A lone tryptophan sits in the loop between the helices of this target, a WXG100 family type VII secretion target from Eisenbergiella tayi. The design facing it is a two-helix minibinder of 66 residues. All structures and binding changes described here are computed, not measured.

Target sequence: MAGINGVAEEAKSLADSIIRNVAAYEVLIDEMGRLVKGLNAGWADEKYDEVVESVTAMQNNIKTVNENLVQMTKSLHSYAEYLYMLKHMGVI

Starting binder, the first parent sequence: LNMEGLSPAERRARFKEAMTELLDFRIAHLETEIEILSGISPDLVARAKANKAIVERDKATTDRLF

In silico complex, binder last:
Amino acid sequence: MAGINGVAEEAKSLADSIIRNVAAYEVLIDEMGRLVKGLNAGWADEKYDEVVESVTAMQNNIKTVNENLVQMTKSLHSYAEYLYMLKHMGVI
Amino acid sequence: LNMEGLSPAERRARFKEAMTELLDFRIAHLETEIEILSGISPDLVARAKANKAIVERDKATTDRLF
């Protein structure tokens, strides 16, 4: 088993990486949502409406994924704290 | 993303390319996260895989619409 500090630090590093990625993806998908509204030329109204609706659904999906990943970072931090506590108590 | 001077068809192609890149990036990051989580928690792996499936479905939608 890797040292407790190594595993705990890996969990915290992953949580930090997840937070940075979440922020970046929210910015990017929101930009795509703005850009899709300029794509209507050359499409029938029904096709354009379908595309805009689908991109809006993707914006919502990314936000759901982001929320889930943020909750995971809380679990990762709790896991790291648990491991530090066990080491402090001499259990491991 | 710069669309200046592009025809309508070119704008749609550029949009598809950008959307595909965004979703591919997201999938790749989730795959890396899953690899790391495999050494930490099977429950978190399962949650991350469920999130990856959501993104993969959005990529399939992008491929279909454009």
């Amino acid at each position: 088993m890797a040292g407790i500090n190594g595993v705990a630090e890996e969990a915290k590093s992953l949580a930090d990486s997840i937070i940075r990625n979440v922020a970046a993806y929210e910015v990017l998908i929101d930009e795509m949502g703005r850009l899709v509204k300029g794509l209507n030329a050359g499409w029938a109204d029904e096709k354009y409406d379908e595309v805009v609706e689908s991109v809006t659904a993707m914006q919502n999906n990314i936000k759901t994924v982001n929320e889930n990943l943020v909750q995971m970072t809380k679990s990762l931090h709790s896991y790291a704290e648990y491991l530090y506590m066990l080491k402090h108590m001499g259990v491991i | 993303l710069n669309m200046e001077g592009l025809s309508p068809a070119e704008r749609r192609a550029r949009f598809k390319e950008a959307m595909t890149e965004l979703l591919d990036f997201r999938i790749a990051h989730l795959e890396t996260e899953i690899e790391i989580l495999s050494g930490i928690s099977p429950d978190l792996v399962a949650r991350a895989k469920a999130n990856k499936a959501i993104v993969e479905r959005d990529k399939a939608t992008t491929d279909r619409l454009f």

What happens when the binder receives Asn51→Phe and Leu65→Lys?

Prediction: Predicted affinity falls sharply. In the binder's second helix, Phe51 reaches target Leu69 but gives up a hydrogen bond to target Asn68. Lys65 loses the leucine's packing against target Glu50 and Val51 and its backbone hydrogen bond to Lys47. Either substitution could be responsible.

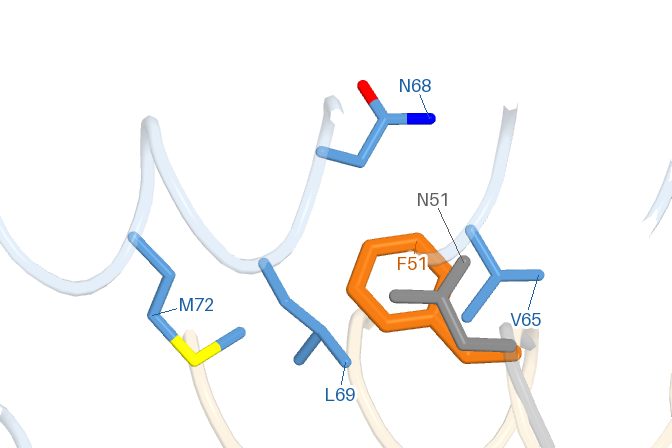
Asn51→Phe is shown with the old side chain gray, the new one orange, and target Val65, Asn68, Leu69 and Met72 blue. Only one of the repeated predictions is pictured each time, with dashes for its possible hydrogen bonds; the text goes by what most predictions agree on, which may be fewer bonds.

What does Asn51→Leu do on its own?

Prediction: This is a better predicted binder, and it becomes the parent sequence. Leucine also trades the hydrogen bond for contact with target Leu69, while staying against Val65 and Asn68. This largely nonpolar patch seems to suit a medium-sized hydrophobic side chain.

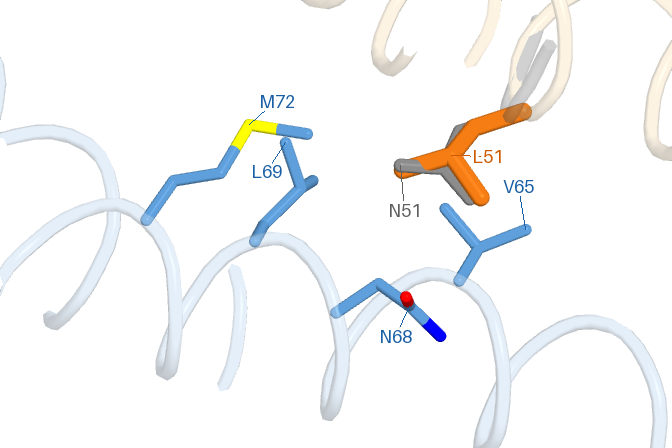
Asn51→Leu appears beside target Val65, Asn68, Leu69 and Met72.

How do Leu30→Asp and Ile40→Tyr fare in the binder's first helix?

Prediction: The pair makes a much poorer predicted binder. Asp30 loses the leucine's contact with target Leu69. Tyr40 leaves target Leu76, though it hydrogen-bonds to Glu10 and the backbone of Val7 and Ala11. The new polar bonds may not repay the lost nonpolar packing.

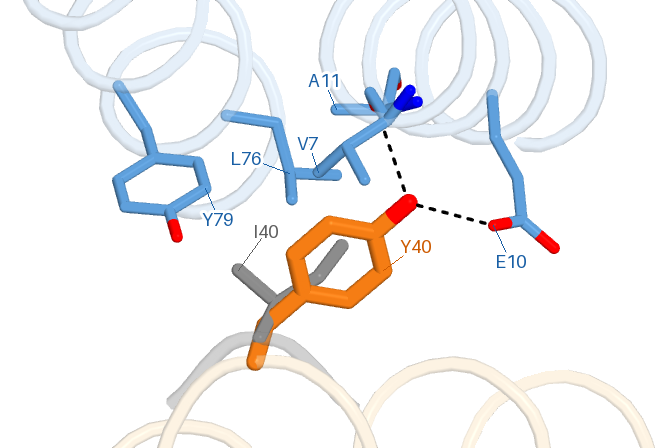
Ile40→Tyr is drawn with target Val7, Glu10, Ala11, Leu76 and Tyr79.

What follows from Arg11→Lys?

Prediction: Predicted affinity holds about steady, and the parent sequence stays. Both side chains are positively charged and only graze target Leu39, so the interface sees little difference.

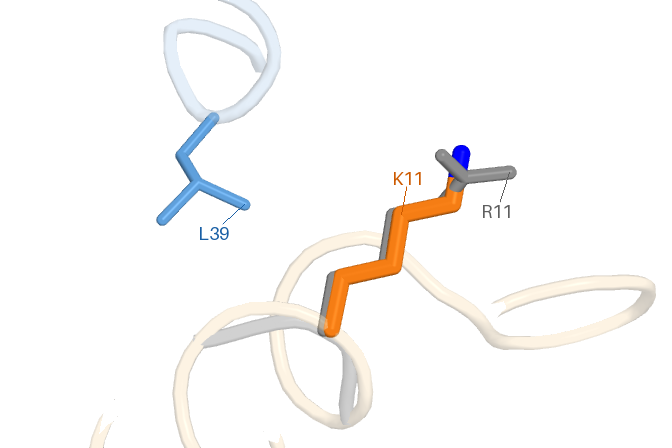
Arg11→Lys is shown near target Leu39.

What about Leu44→Ala, in the binder's second helix?

Prediction: There is a large fall in predicted affinity. Leucine rests against target Met72 and Ser75. With alanine the binder shifts, leaving this position only faintly in touch with target Leu28 and Leu35, and distant contacts with Ala41 and Val51 are lost. The leucine probably helps hold the binder in register.

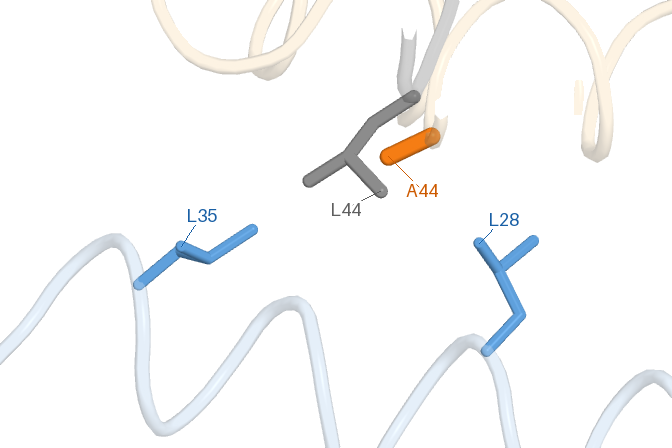
Leu44→Ala is shown near target Leu28 and Leu35, with the old binder laid onto the new pose.

How does the binder respond to Leu37→Tyr with Thr61→Val?

Prediction: Predicted affinity is essentially unchanged, and neither substitution is kept. Tyr37 adds target Met72 and Leu76 to the existing Leu14 contact, while Val61 meets target Met58 as threonine does. Extra contacts need not make a better design.

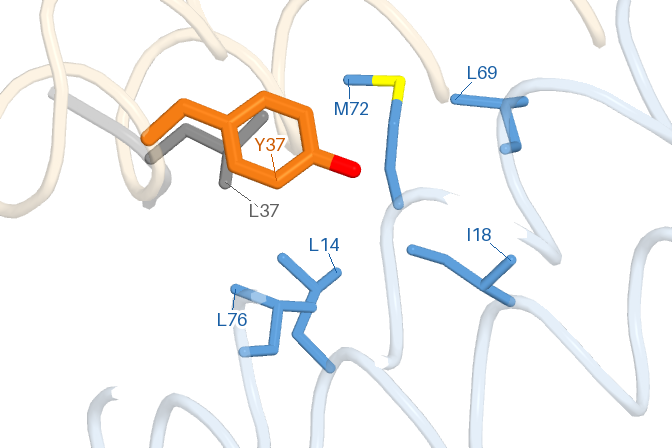
Leu37→Tyr appears among target Leu14, Ile18, Leu69, Met72 and Leu76.

What does Phe15→Ile do in the binder's first helix?

Prediction: The variant is a far poorer predicted binder. The phenylalanine ring spans target Met32, Leu35, Val36, Leu39 and Val55, whereas isoleucine reaches just Val36 and Leu39. Being hydrophobic is apparently insufficient without the breadth to cover this patch.

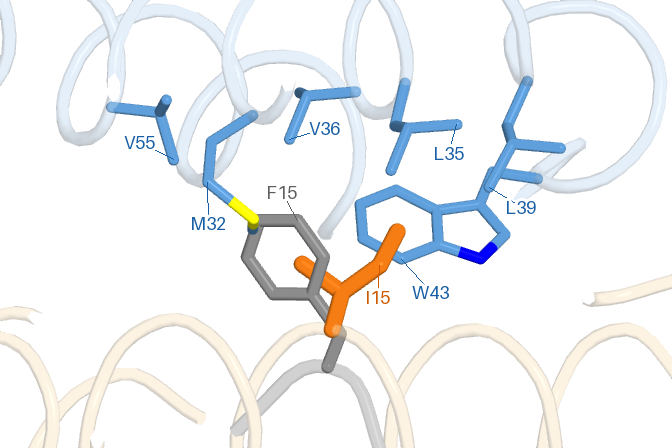
Phe15→Ile is drawn with target Met32, Leu35, Val36, Leu39, Trp43 and Val55.

And Phe15→Val at the same position?

Prediction: Predicted affinity again falls steeply. Of the ring's partners, valine retains only target Leu39, which supports the inference that size matters here.

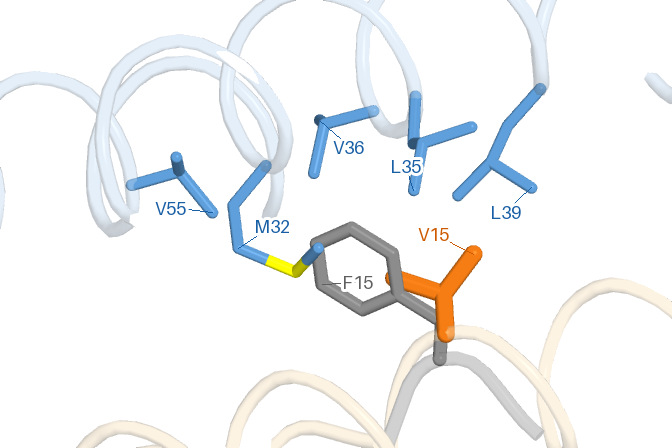
Phe15→Val is shown with target Met32, Leu35, Val36, Leu39 and Val55.

What comes of Met3→Thr in the binder's opening loop?

Prediction: Predicted binding is about the same, and methionine stays. Threonine loses the contact with target Leu39 and finds no lasting replacement, suggesting that this peripheral contact contributes little.

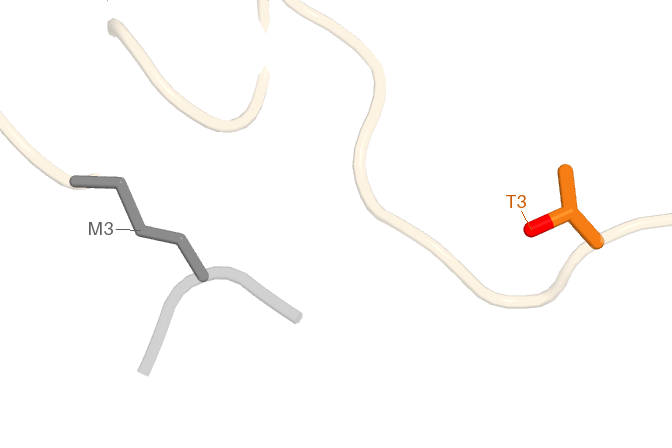
Met3→Thr is shown with the old binder laid onto the new pose and no target residue near enough to draw.

How does Thr61→Met fare?

Prediction: It leaves predicted affinity roughly level and is not carried forward. The longer side chain keeps target Met58 and adds Ser54, but binder Met19 loses target Met58, and binder Arg64 loses a salt bridge to target Glu50. Gains and losses may cancel.

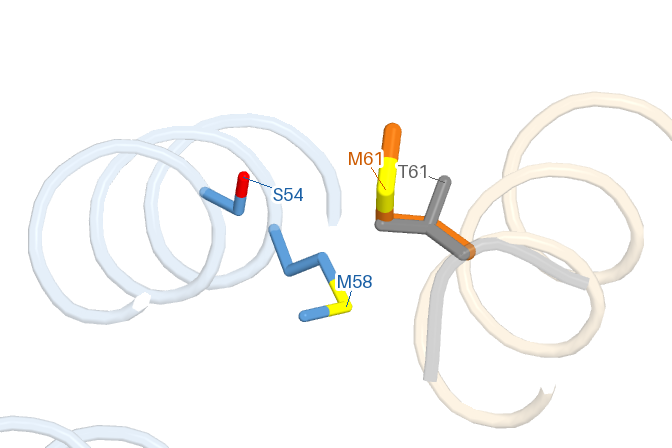
Thr61→Met appears beside target Ser54 and Met58.

What happens with Arg26→Ile and Thr62→Ile, one in each binder helix?

Prediction: Predicted affinity rises, and both join Leu51 in the parent sequence. Position 26 gives up hydrogen bonds to target Tyr25 and Asn66, but still lies against Tyr25 and now meets the target's Ile62. The binder's own Ile62 settles against target Met58, which threonine only brushes. Better nonpolar packing is a plausible cause, though the trial cannot apportion the credit.

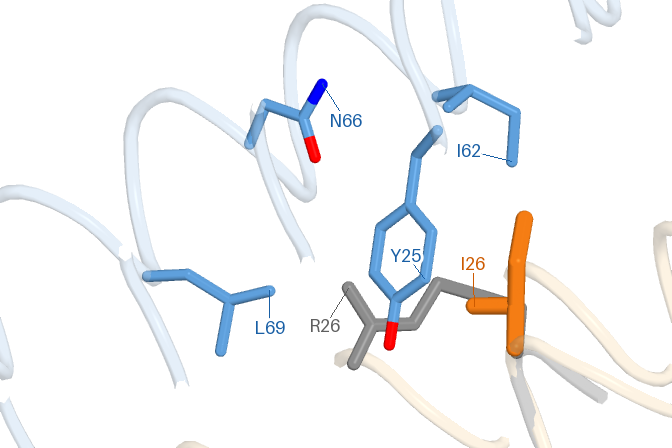
Arg26→Ile is drawn with target Tyr25, Ile62, Asn66 and Leu69.

What is the effect of Ala48→Gln with Phe66→Tyr?

Prediction: The result is a poorer predicted binder. Position 48 hardly engages the target in either form. At the binder's tail, Tyr66 keeps target Val51 and hydrogen-bonds to Ser54, but leaves Leu39 and Trp43. Its hydroxyl may draw the ring away from the tryptophan, although this substitution is not tested alone.

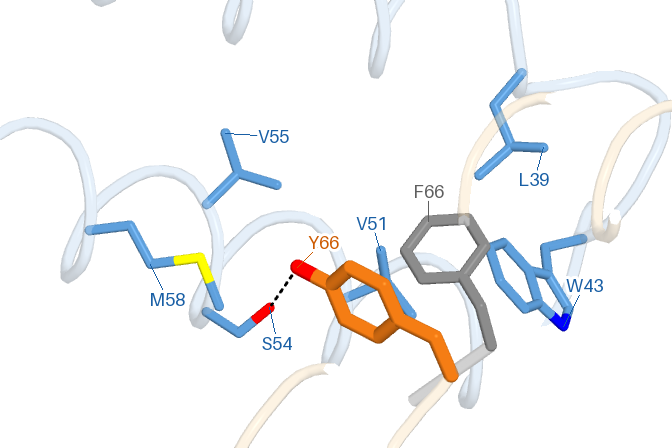
Phe66→Tyr is shown among target Leu39, Trp43, Val51, Ser54, Val55 and Met58.

Where do Leu37→Val and Asp58→His lead?

Prediction: Predicted affinity falls. His58 preserves the aspartate's contacts with target Met58 and Asn61, including the hydrogen bond to Asn61, while the shorter Val37 largely withdraws from target Leu14. That withdrawal could explain the loss, but so could the altered charge and bulk at binder position 58.

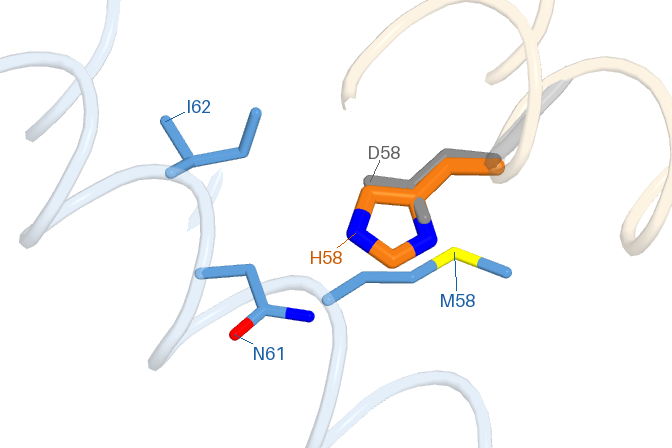
Asp58→His appears with target Met58, Asn61 and Ile62.

What does the charge reversal Glu33→Lys do in the binder's first helix?

Prediction: It gives a much poorer predicted binder. Lysine keeps the contacts with target Leu14 and Ile18 and the hydrogen bond to Asn21, and adds one to Ser17. Binder Leu30 does lose target Leu69, but the contacts offer no clear explanation for so large a fall.

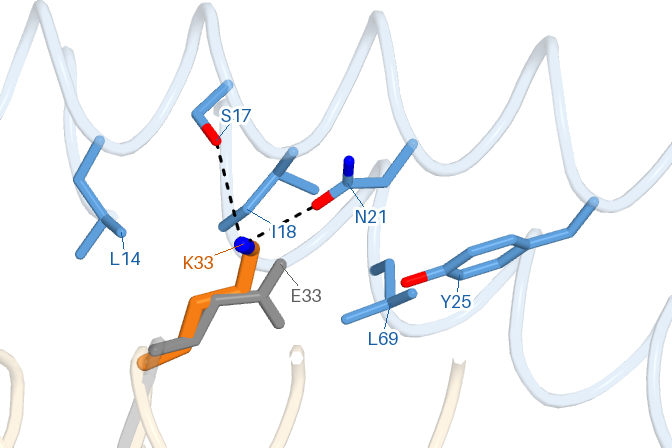
Glu33→Lys is drawn with target Leu14, Ser17, Ile18, Asn21, Tyr25 and Leu69.

How do Arg12→Ile and Leu44→Val fare together?

Prediction: Predicted affinity drops far, and the binder cannot be placed reliably. In the parent sequence, Arg12 lies against target Trp43 and hydrogen-bonds to the Ala41 backbone, while Leu44 meets target Met72, Ser75 and Leu76. The pair may loosen both ends of the interface at once.

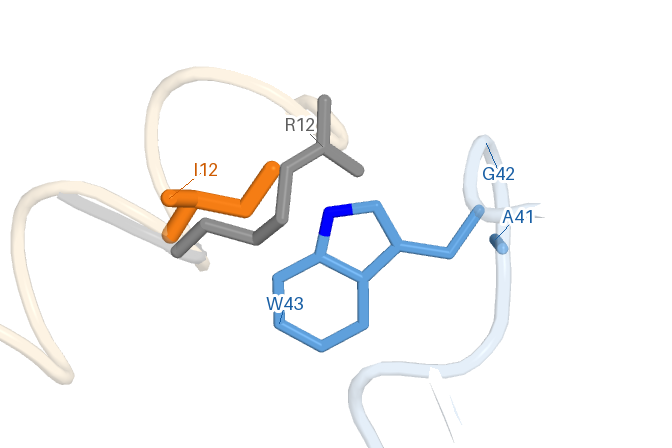
Arg12→Ile is shown by target Ala41, Gly42 and Trp43, with the variant laid onto the earlier design's pose.

What about Val55→Tyr in the binder's second helix?

Prediction: This is a far poorer predicted binder. Tyrosine presses against target Ile62 and Val65, which valine only skims, but binder Ile54 loses its packing with target Val65, as does binder Asp58 with target Asn61. The ring may crowd its neighbours out of place.

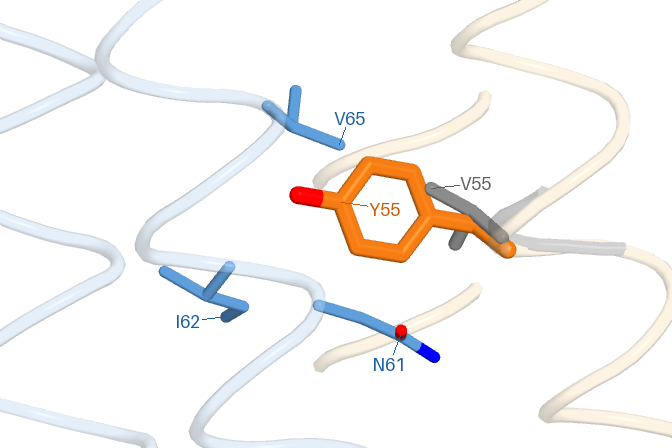
Val55→Tyr appears beside target Asn61, Ile62 and Val65.

What follows from Ile54→Ala, next door?

Prediction: Predicted affinity falls markedly. Isoleucine covers target Asn61 and Val65, whereas alanine offers just a backbone hydrogen bond to Asn61. A methyl group seems too short to supply the packing.

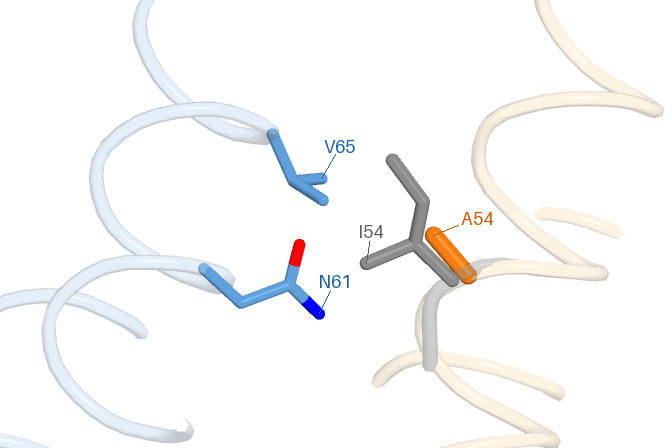
Ile54→Ala is drawn with target Asn61 and Val65.

What happens with Leu44→Phe and Leu51→Trp?

Prediction: The variant is a much poorer predicted binder, with no dependable placement on the target. In the parent sequence, Leu44 fits against target Met72, Ser75 and Leu76, and Leu51 against target Val65, Asn68 and Leu69. One or both rings may be too bulky, but there are no reliable new contacts to confirm it.

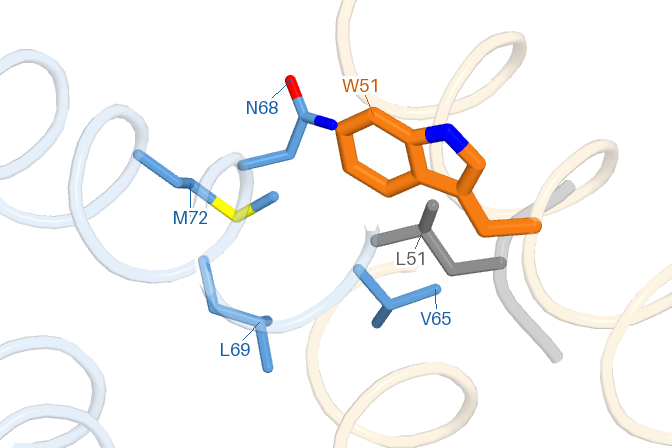
Leu51→Trp is shown with target Val65, Asn68, Leu69 and Met72.

Which design is best overall?

It carries Asn51→Leu, Arg26→Ile and Thr62→Ile. It is a far better predicted binder than the starting design, and its interface is modelled with confidence.

Final binder: LNMEGLSPAERRARFKEAMTELLDFIIAHLETEIEILSGISPDLVARAKALKAIVERDKATIDRLF

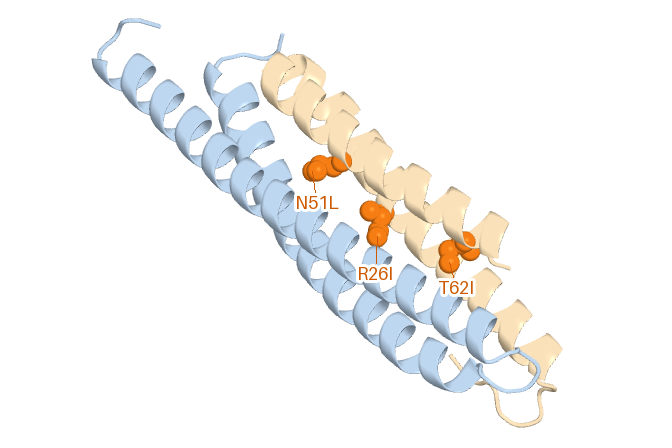
The whole final complex shows the target in pale blue and the binder in pale orange, with side chains that differ from the start as orange spheres.

What does this target want from a binder?

The predictions favor a long hydrophobic face with side chains of well-matched size. Single substitutions make the clearest case: a broad ring at binder position 15 for the target patch around Met32 and Leu39, leucine at 44 against target Met72, and leucine at 51 with isoleucine at 54 around target Val65. Isoleucines at binder positions 26 and 62 are favored as a pair, and glutamate is strongly preferred to lysine at 33.

Paired substitutions suggest, less firmly, keeping binder Arg12 and Phe66 beside the target's tryptophan, along with binder Leu30, Ile40 and Leu65. Binder positions 3, 11 and 61 tolerate the substitutions tried. The predictions argue against shrinking the hydrophobic anchors, putting tyrosine at 55, or placing large rings at both 44 and 51, and they give no reason to trade nonpolar packing for extra hydrogen bonds.